Interviewer: The target is the toxin YoeB from Epilithonimonas: MARRRKLNWQFEAQQDRKEIFQYWNKKNKSKEYSKRLNQLFRRKTEALKDFPYNGHTTNLENVRVLVIEKYLIVYEIFEQEVLISRIWDGRRNPEILKLK

The starting antibody Fv, numbered sequentially along its heavy (H:) and light (L:) chains, is: VH: QVQLVQSGAEVKKPGASVKVSCKASGYHILINAIHWVRQAPGQGLEWMGRIYFADSDTKYAPRLQDRVTMTRDTSTSTVYMELSSLRSEDTAVYYCARPSFFSGLGYWGQGTTVTVSS VL: DVVMTQSPLSLPVTLGQPASISCKSSQSLLDDFGNTYLHWFQQRPGQSPRRLIYKVSNNDSGVPDRFSGSGSGTDFTLKISRVEAEDVGVYYCMQSLQRPFTFGQGTRLEIK

In silico complex, binder last:
Amino acid sequence: MARRRKLNWQFEAQQDRKEIFQYWNKKNKSKEYSKRLNQLFRRKTEALKDFPYNGHTTNLENVRVLVIEKYLIVYEIFEQEVLISRIWDGRRNPEILKLK
Amino acid sequence: QVQLVQSGAEVKKPGASVKVSCKASGYHILINAIHWVRQAPGQGLEWMGRIYFADSDTKYAPRLQDRVTMTRDTSTSTVYMELSSLRSEDTAVYYCARPSFFSGLGYWGQGTTVTVSS
Amino acid sequence: DVVMTQSPLSLPVTLGQPASISCKSSQSLLDDFGNTYLHWFQQRPGQSPRRLIYKVSNNDSGVPDRFSGSGSGTDFTLKISRVEAEDVGVYYCMQSLQRPFTFGQGTRLEIK
Repeated sequence: MARRRKLNWQFEAQQDRKEIFQYWNKKNKSKEYSKRLNQLFRRKTEALKDFPYNGHTTNLENVRVLVIEKYLIVYEIFEQEVLISRIWDGRRNPEILKLK
Repeated sequence: QVQLVQSGAEVKKPGASVKVSCKASGYHILINAIHWVRQAPGQGLEWMGRIYFADSDTKYAPRLQDRVTMTRDTSTSTVYMELSSLRSEDTAVYYCARPSFFSGLGYWGQGTTVTVSS
Repeated sequence: DVVMTQSPLSLPVTLGQPASISCKSSQSLLDDFGNTYLHWFQQRPGQSPRRLIYKVSNNDSGVPDRFSGSGSGTDFTLKISRVEAEDVGVYYCMQSLQRPFTFGQGTRLEIK
């Protein structure tokens, strides 16, 4: 019987998320946007437990990307697990990670 | 599992530079960071900085930012830490480390001893 | 920089007895969303550090249940319920709330 994959966040993704929230809290002098963004990140990434292949493909076979607002959520698909690996500003996609 | 293999021990004179390598095995290096942490003899741990492998983005500890440079070579899955204008206080074991799947700095290299003496 | 202060710096313990290590940060390590960026590392004699506990209380894979972490805000504790010979080494807390990441001074655990 196929099992629903676990969802986990790598250390670097946790740090990326923290820095994004710190940036917006400071810029807006309010936590309202970062709270909404956190909820959106959570909802969209939780869906990967059931639909891991919904993100954009990349040049790396098991790596996909969700686009959420202006952020790229880079995640890896394993047999029993989805691992959130990085969150990038959408304007800074690295050259060696090509979206298809 | 991921292995981080560092270059061998070095002996340097004050004012010289040292470049320590850290070769990673594993697919995950392309979307992860490598951190550098050093430990002077009989002392604690000092975070030096980190480099994201995919885009070479670096952040350095402010105390070292004028003297440290981190680079990477994608073809060999290797990162480098170079520390210039060496002083005796830079004598330490230098570690590279990377995040584990669930948290940071879960995998450490074996360490590289750098001795700075006149 | 966030200053991390450990106590005690030297901790002699009898085999089979509990040990407790305190770590205090110069500012709260709690973010606005309930995440606390405090981690514990162990360095056995002659070895590289290894992480034991991440985000206050989560044991890393392969870390025995006799290790536990607790605390909040600025005050954190690592406990070993029954010290074993293999537990000899130096224990460090580390914060990753902000750069530069900083470590406590270390607590040397020894069997007396």

Designer: All structures and effects on binding here are computed, not measured, and reflect how a structure prediction rates the interface.

Interviewer: The first step is N to Y at position H:32, in CDR-H1. What happens?

Designer: The modelled interaction gets stronger, and the substitution is kept. H:N32 hydrogen-bonds to target Q10, whereas tyrosine lies against Q10 and L83 and hydrogen-bonds to E76. Its longer reach probably helps, though the whole pose also shifts: H:D57 gains a salt bridge to target R86 and L:R99 one to E12, while H:Y52 loses its hydrogen bonds to E12 and D16.

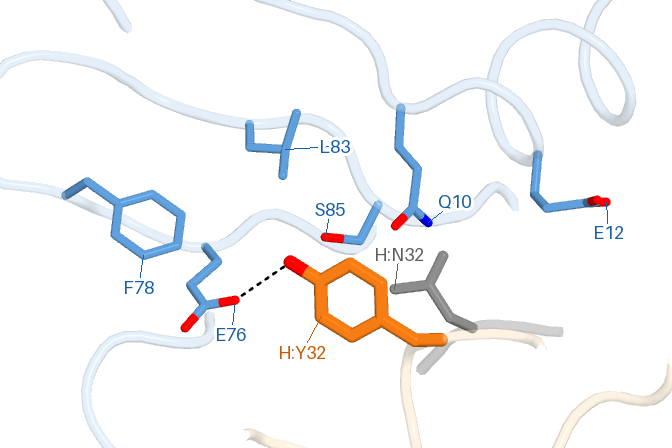
N to Y at position H:32, with the old side chain gray, the new one orange, and target residues including Q10, E76 and L83 blue. Dashes in these pictures mark polar contacts in a single prediction; the text goes by what most predictions agree on, which may be fewer bonds.

Interviewer: What about R to S at position L:99, in CDR-L3?

Designer: That is expected to hurt, so arginine stays. L:R99 forms salt bridges with target E12 and E19, while the short, uncharged serine finds no lasting partner. The pose moves, and H:R50 loses its own bridge to E12. This acidic patch seems to favor a positive charge.

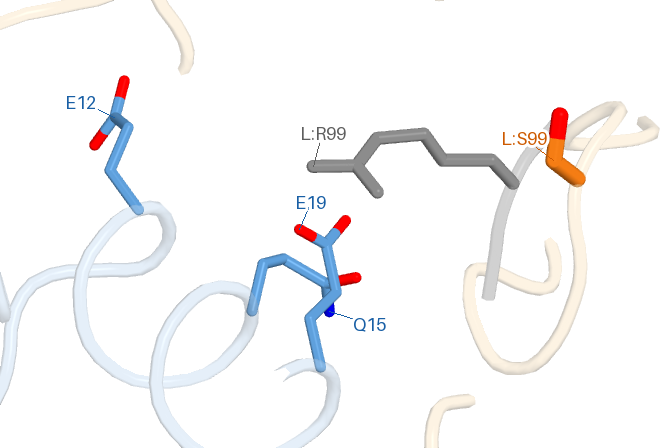
R to S at position L:99, with target E12, Q15 and E19.

Interviewer: And D to M at position H:55, in CDR-H2?

Designer: It is predicted to be deleterious and is dropped. The aspartate only grazes target R86, W88 and N93, and methionine settles against W88. That packing may not make up for removing a negative charge near R86.

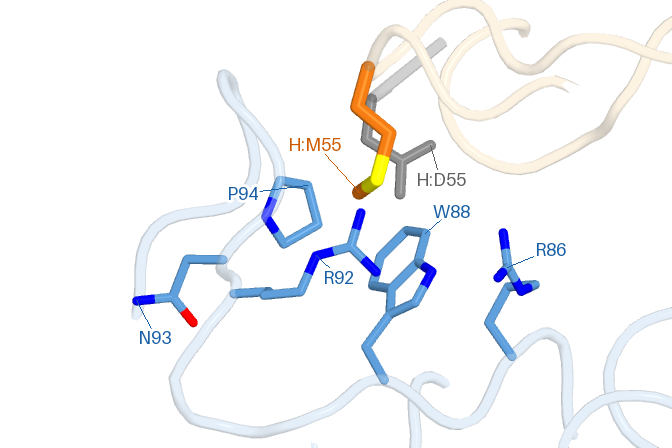
D to M at position H:55, with target R86, W88 and N93.

Interviewer: How does D to E at position L:31, in CDR-L1, fare?

Designer: It is predicted to be neutral, and the best design so far keeps aspartate. L:D31 is only marginally in contact with target R17, and glutamate holds no consistent contact. The pose shifts, trading contacts elsewhere. A peripheral position with its charge preserved plausibly has little to gain or lose.

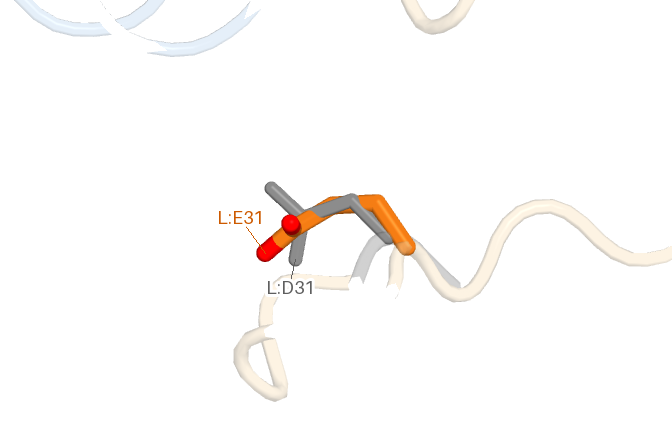
D to E at position L:31, with the old binder laid onto the new pose and no target residue close enough to draw.

Interviewer: The next step is S to G at position H:103, in CDR-H3.

Designer: The modelled interaction gets weaker, so serine remains. It rests against target F11, which glycine hardly reaches. Removing the side chain may also loosen the loop, but contacts change elsewhere in both directions, leaving the cause uncertain.

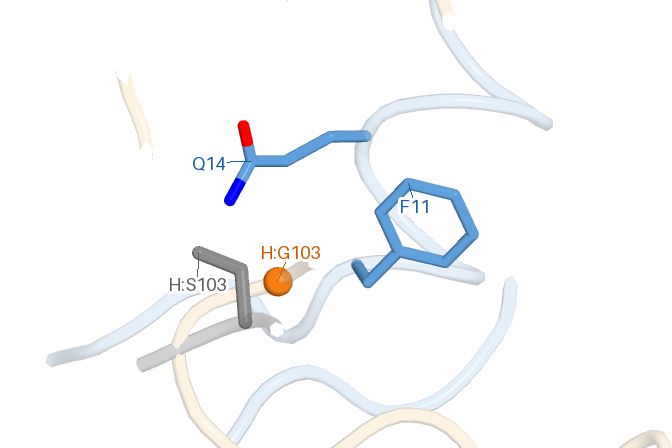
S to G at position H:103, with target F11 and Q14.

Interviewer: What does H to W at position H:28, in CDR-H1, do?

Designer: It is predicted to be severely damaging and is discarded. Histidine fits against target L60 and V63 and hydrogen-bonds to the backbone of E61. With tryptophan, the binder cannot be placed reliably. The larger ring may not fit, but there are no trustworthy contacts to confirm that.

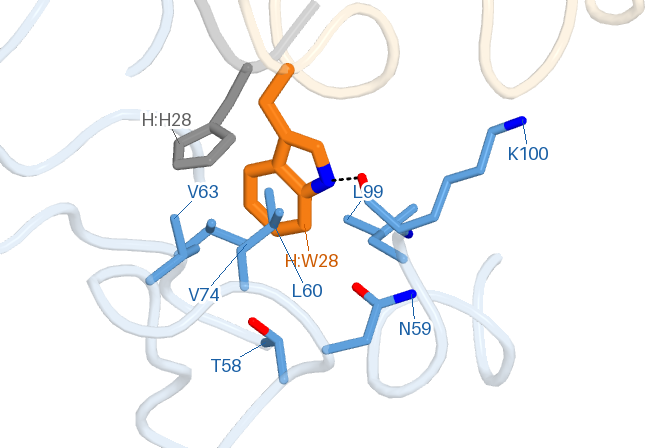
H to W at position H:28, with target L60, V63 and V74.

Interviewer: And H to V at position H:28?

Designer: This is expected to hurt too, though less. Valine still meets target L60 but gives up V63 and the bond to E61, and the bridge from H:D57 to target R86 disappears. Histidine stays, apparently offering a combination of size and hydrogen bonding that neither replacement matches.

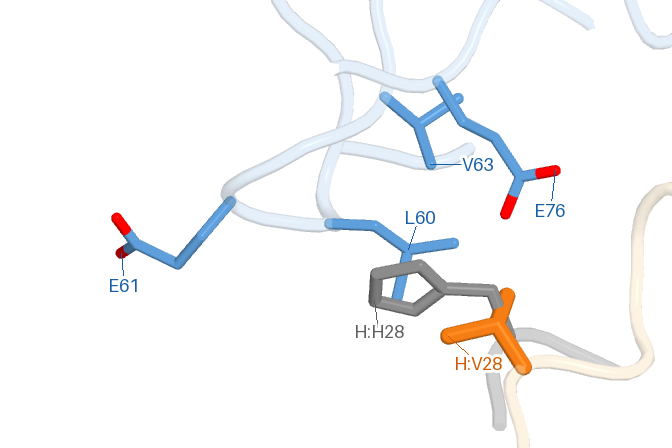
H to V at position H:28, with target L60, E61 and V63.

Interviewer: Back in CDR-H2, what about D to S at position H:55?

Designer: The modelled interaction gets much weaker, and aspartate is retained. The serine variant has no dependable pose, and aspartate's faint contacts with target R86, W88 and N93 don't explain so large a loss. Both serine and methionine remove the charge, which suggests that it matters.

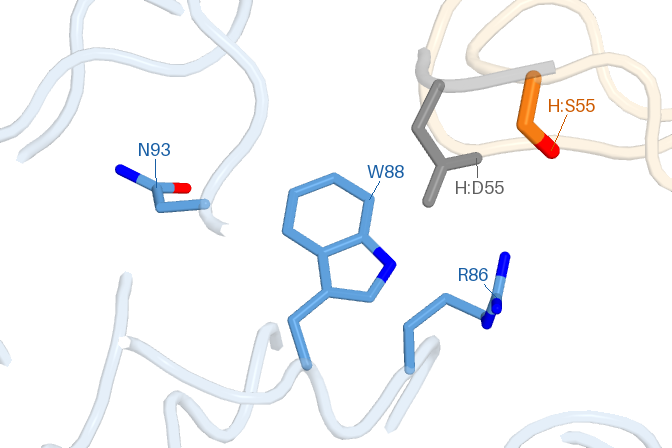
D to S at position H:55, with target R86, W88 and N93.

Interviewer: What follows from P to G at position H:99, in CDR-H3?

Designer: It is predicted to be strongly deleterious, so proline stays. H:P99 merely brushes target Q10, yet with glycine the binder's placement becomes uncertain. Proline restricts the backbone and glycine frees it, so this position may serve mainly to shape the loop.

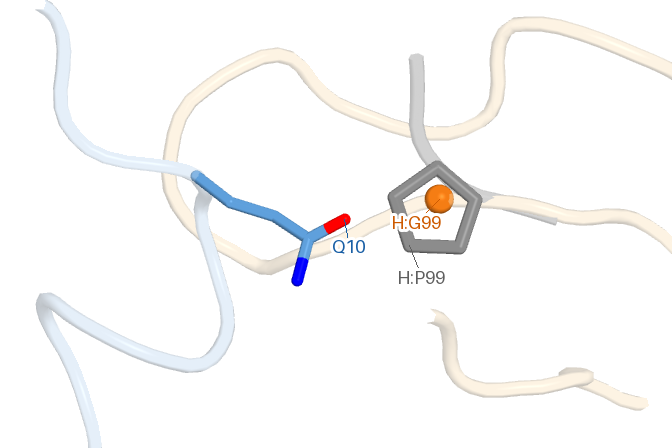
P to G at position H:99, with the variant laid onto the earlier design's pose and target Q10 drawn.

Interviewer: In the same loop, how about F to N at position H:101?

Designer: That is predicted to be beneficial and is carried forward. Phenylalanine leans on target F78 and E81, while asparagine only skims N8, Q10 and L83, so the local contacts don't explain the gain. The smaller residue may let the loops settle: the backbone of H:S100 now hydrogen-bonds to target Q10, and H:L30 reaches target L60.

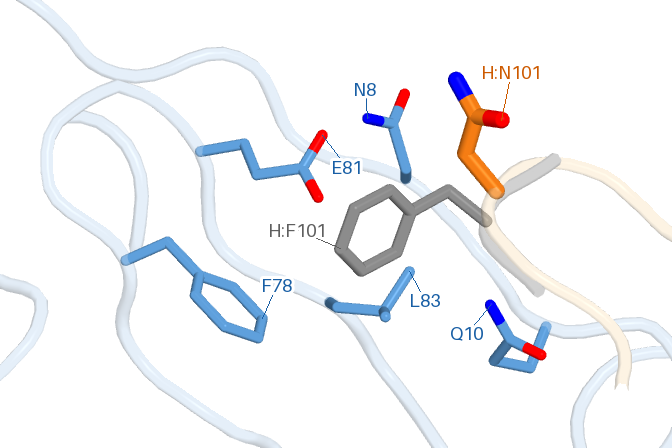
F to N at position H:101, with target N8, Q10, F78, E81 and L83.

Interviewer: The next step is Y to F at position H:52, in CDR-H2.

Designer: It is expected to help, and joins the best design so far. Tyrosine sits against target R86 and W88; phenylalanine keeps both and adds E12. The tyrosine makes no hydrogen bond to the target in this pose, so removing its hydroxyl may spare the cost of burying an unpaired polar group.

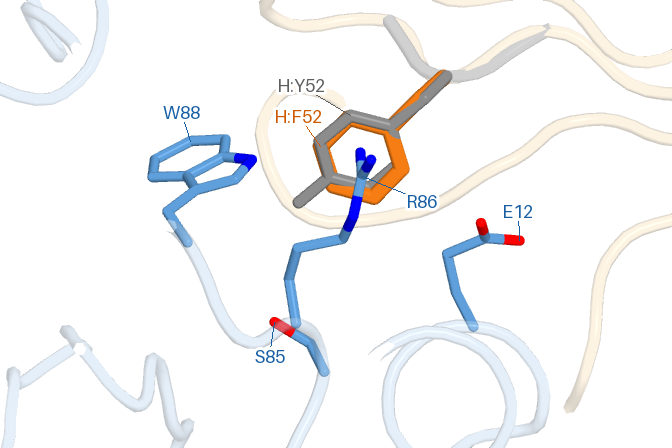
Y to F at position H:52, with target E12, R86 and W88.

Interviewer: What about R to H at position L:99?

Designer: The modelled interaction weakens, and arginine is kept. Its salt bridge to target E12 vanishes, with no stable histidine contact in return, and H:I31 loses a backbone hydrogen bond to target S85. Histidine is shorter and mostly uncharged, so it probably fails for the same reason as serine.

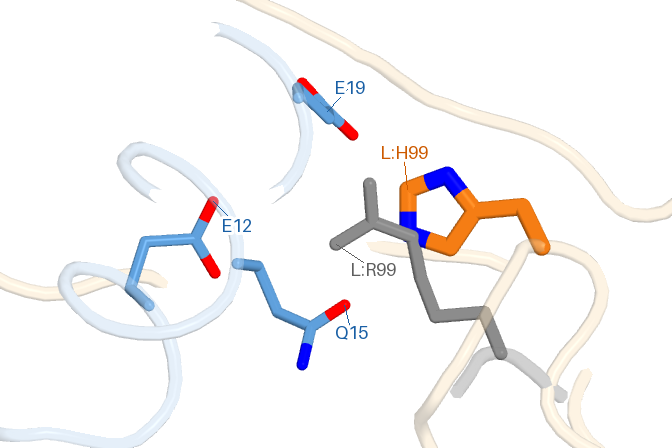
R to H at position L:99, with target E12, Q15 and E19.

Interviewer: And A to K at position H:33, in CDR-H1?

Designer: It is predicted to be highly damaging and is not adopted. Alanine scarcely contacts target E12. Lysine forms salt bridges with E12 and D16, but also presses against the positive R86, while H:Y32 loses target L83 and H:I31 its bond to S85. Repulsion and crowding may outweigh the new bridges.

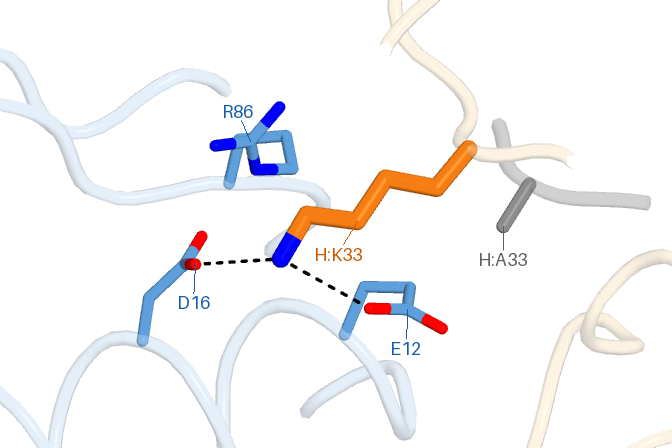
A to K at position H:33, with target E12, D16 and R86.

Interviewer: How does F to R at position H:102, in CDR-H3, fare?

Designer: This substitution is predicted to be advantageous, and it is kept. Phenylalanine lies against target N8, whereas arginine forms a salt bridge with E81, a pairing that likely contributes. Elsewhere, H:D55 gains a hydrogen bond to target W88 and contact with P94, although H:S103 loses target F11 and H:I31 its bond to S85.

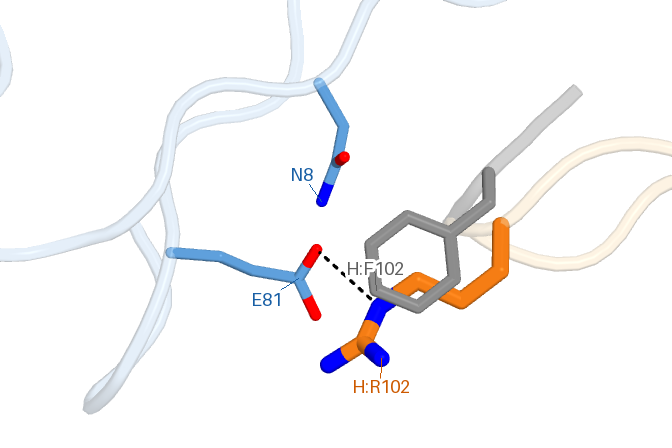
F to R at position H:102, with target N8 and E81.

Interviewer: What does F to L at position H:52 do?

Designer: It is expected to hurt badly, so phenylalanine remains. Leucine keeps the contact with target E12 but loses R86 and W88, and H:L30 and H:I31 come away from target L60 and V63. Tyrosine and phenylalanine both reach R86 and W88, suggesting that these flat side chains favor an aromatic partner.

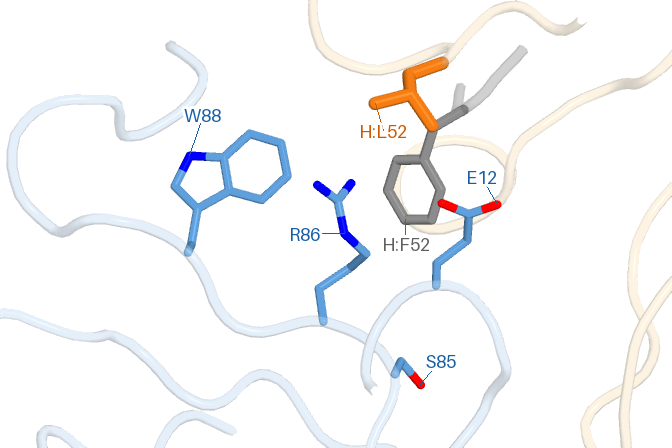
F to L at position H:52, with target E12, R86 and W88.

Interviewer: Which design ranks best overall?

Designer: The one combining H:Y32, H:F52, H:N101 and H:R102, whose modelled interaction is far stronger than the starting design's and whose predicted interface is confident: VH: QVQLVQSGAEVKKPGASVKVSCKASGYHILIYAIHWVRQAPGQGLEWMGRIFFADSDTKYAPRLQDRVTMTRDTSTSTVYMELSSLRSEDTAVYYCARPSNRSGLGYWGQGTTVTVSS VL: DVVMTQSPLSLPVTLGQPASISCKSSQSLLDDFGNTYLHWFQQRPGQSPRRLIYKVSNNDSGVPDRFSGSGSGTDFTLKISRVEAEDVGVYYCMQSLQRPFTFGQGTRLEIK

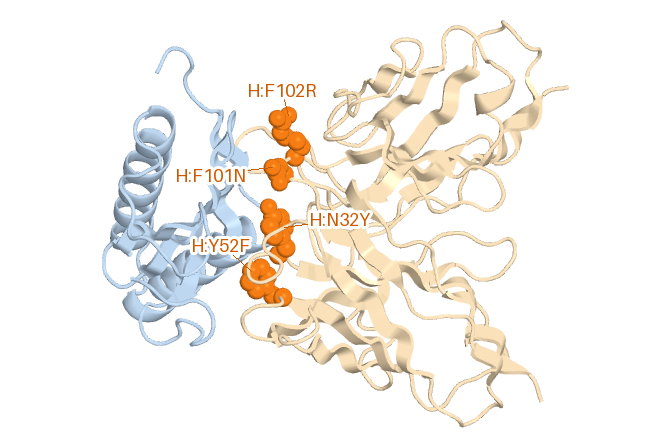
The whole final complex, with the target pale blue, the binder pale orange, and side chains that differ from the start as orange spheres.

Interviewer: So what does this target want from a binder?

Designer: The predictions favor an interface led by the heavy chain. In CDR-H1, they prefer histidine at H:28 against target L60, E61 and V63, and tyrosine at H:32 spanning Q10, E76 and L83. Around target R86 and W88, they favor an aromatic ring at H:52, preferably phenylalanine, with aspartates at H:55 and H:57, both bridging to R86 in the best design. Target E81 suits polar partners, taking a hydrogen bond from H:N101 and a salt bridge from H:R102 in that design. Target E12 pairs with H:R50 and L:R99, while target F11 rests against L:R99 and L:F101.

They disfavor removing the charge at H:55 or L:99, placing glycine at H:99 or H:103, using tryptophan or valine at H:28, and swapping the H:52 ring for leucine. They also prefer alanine to lysine at H:33, where new salt bridges come with a positive charge pressed against target R86.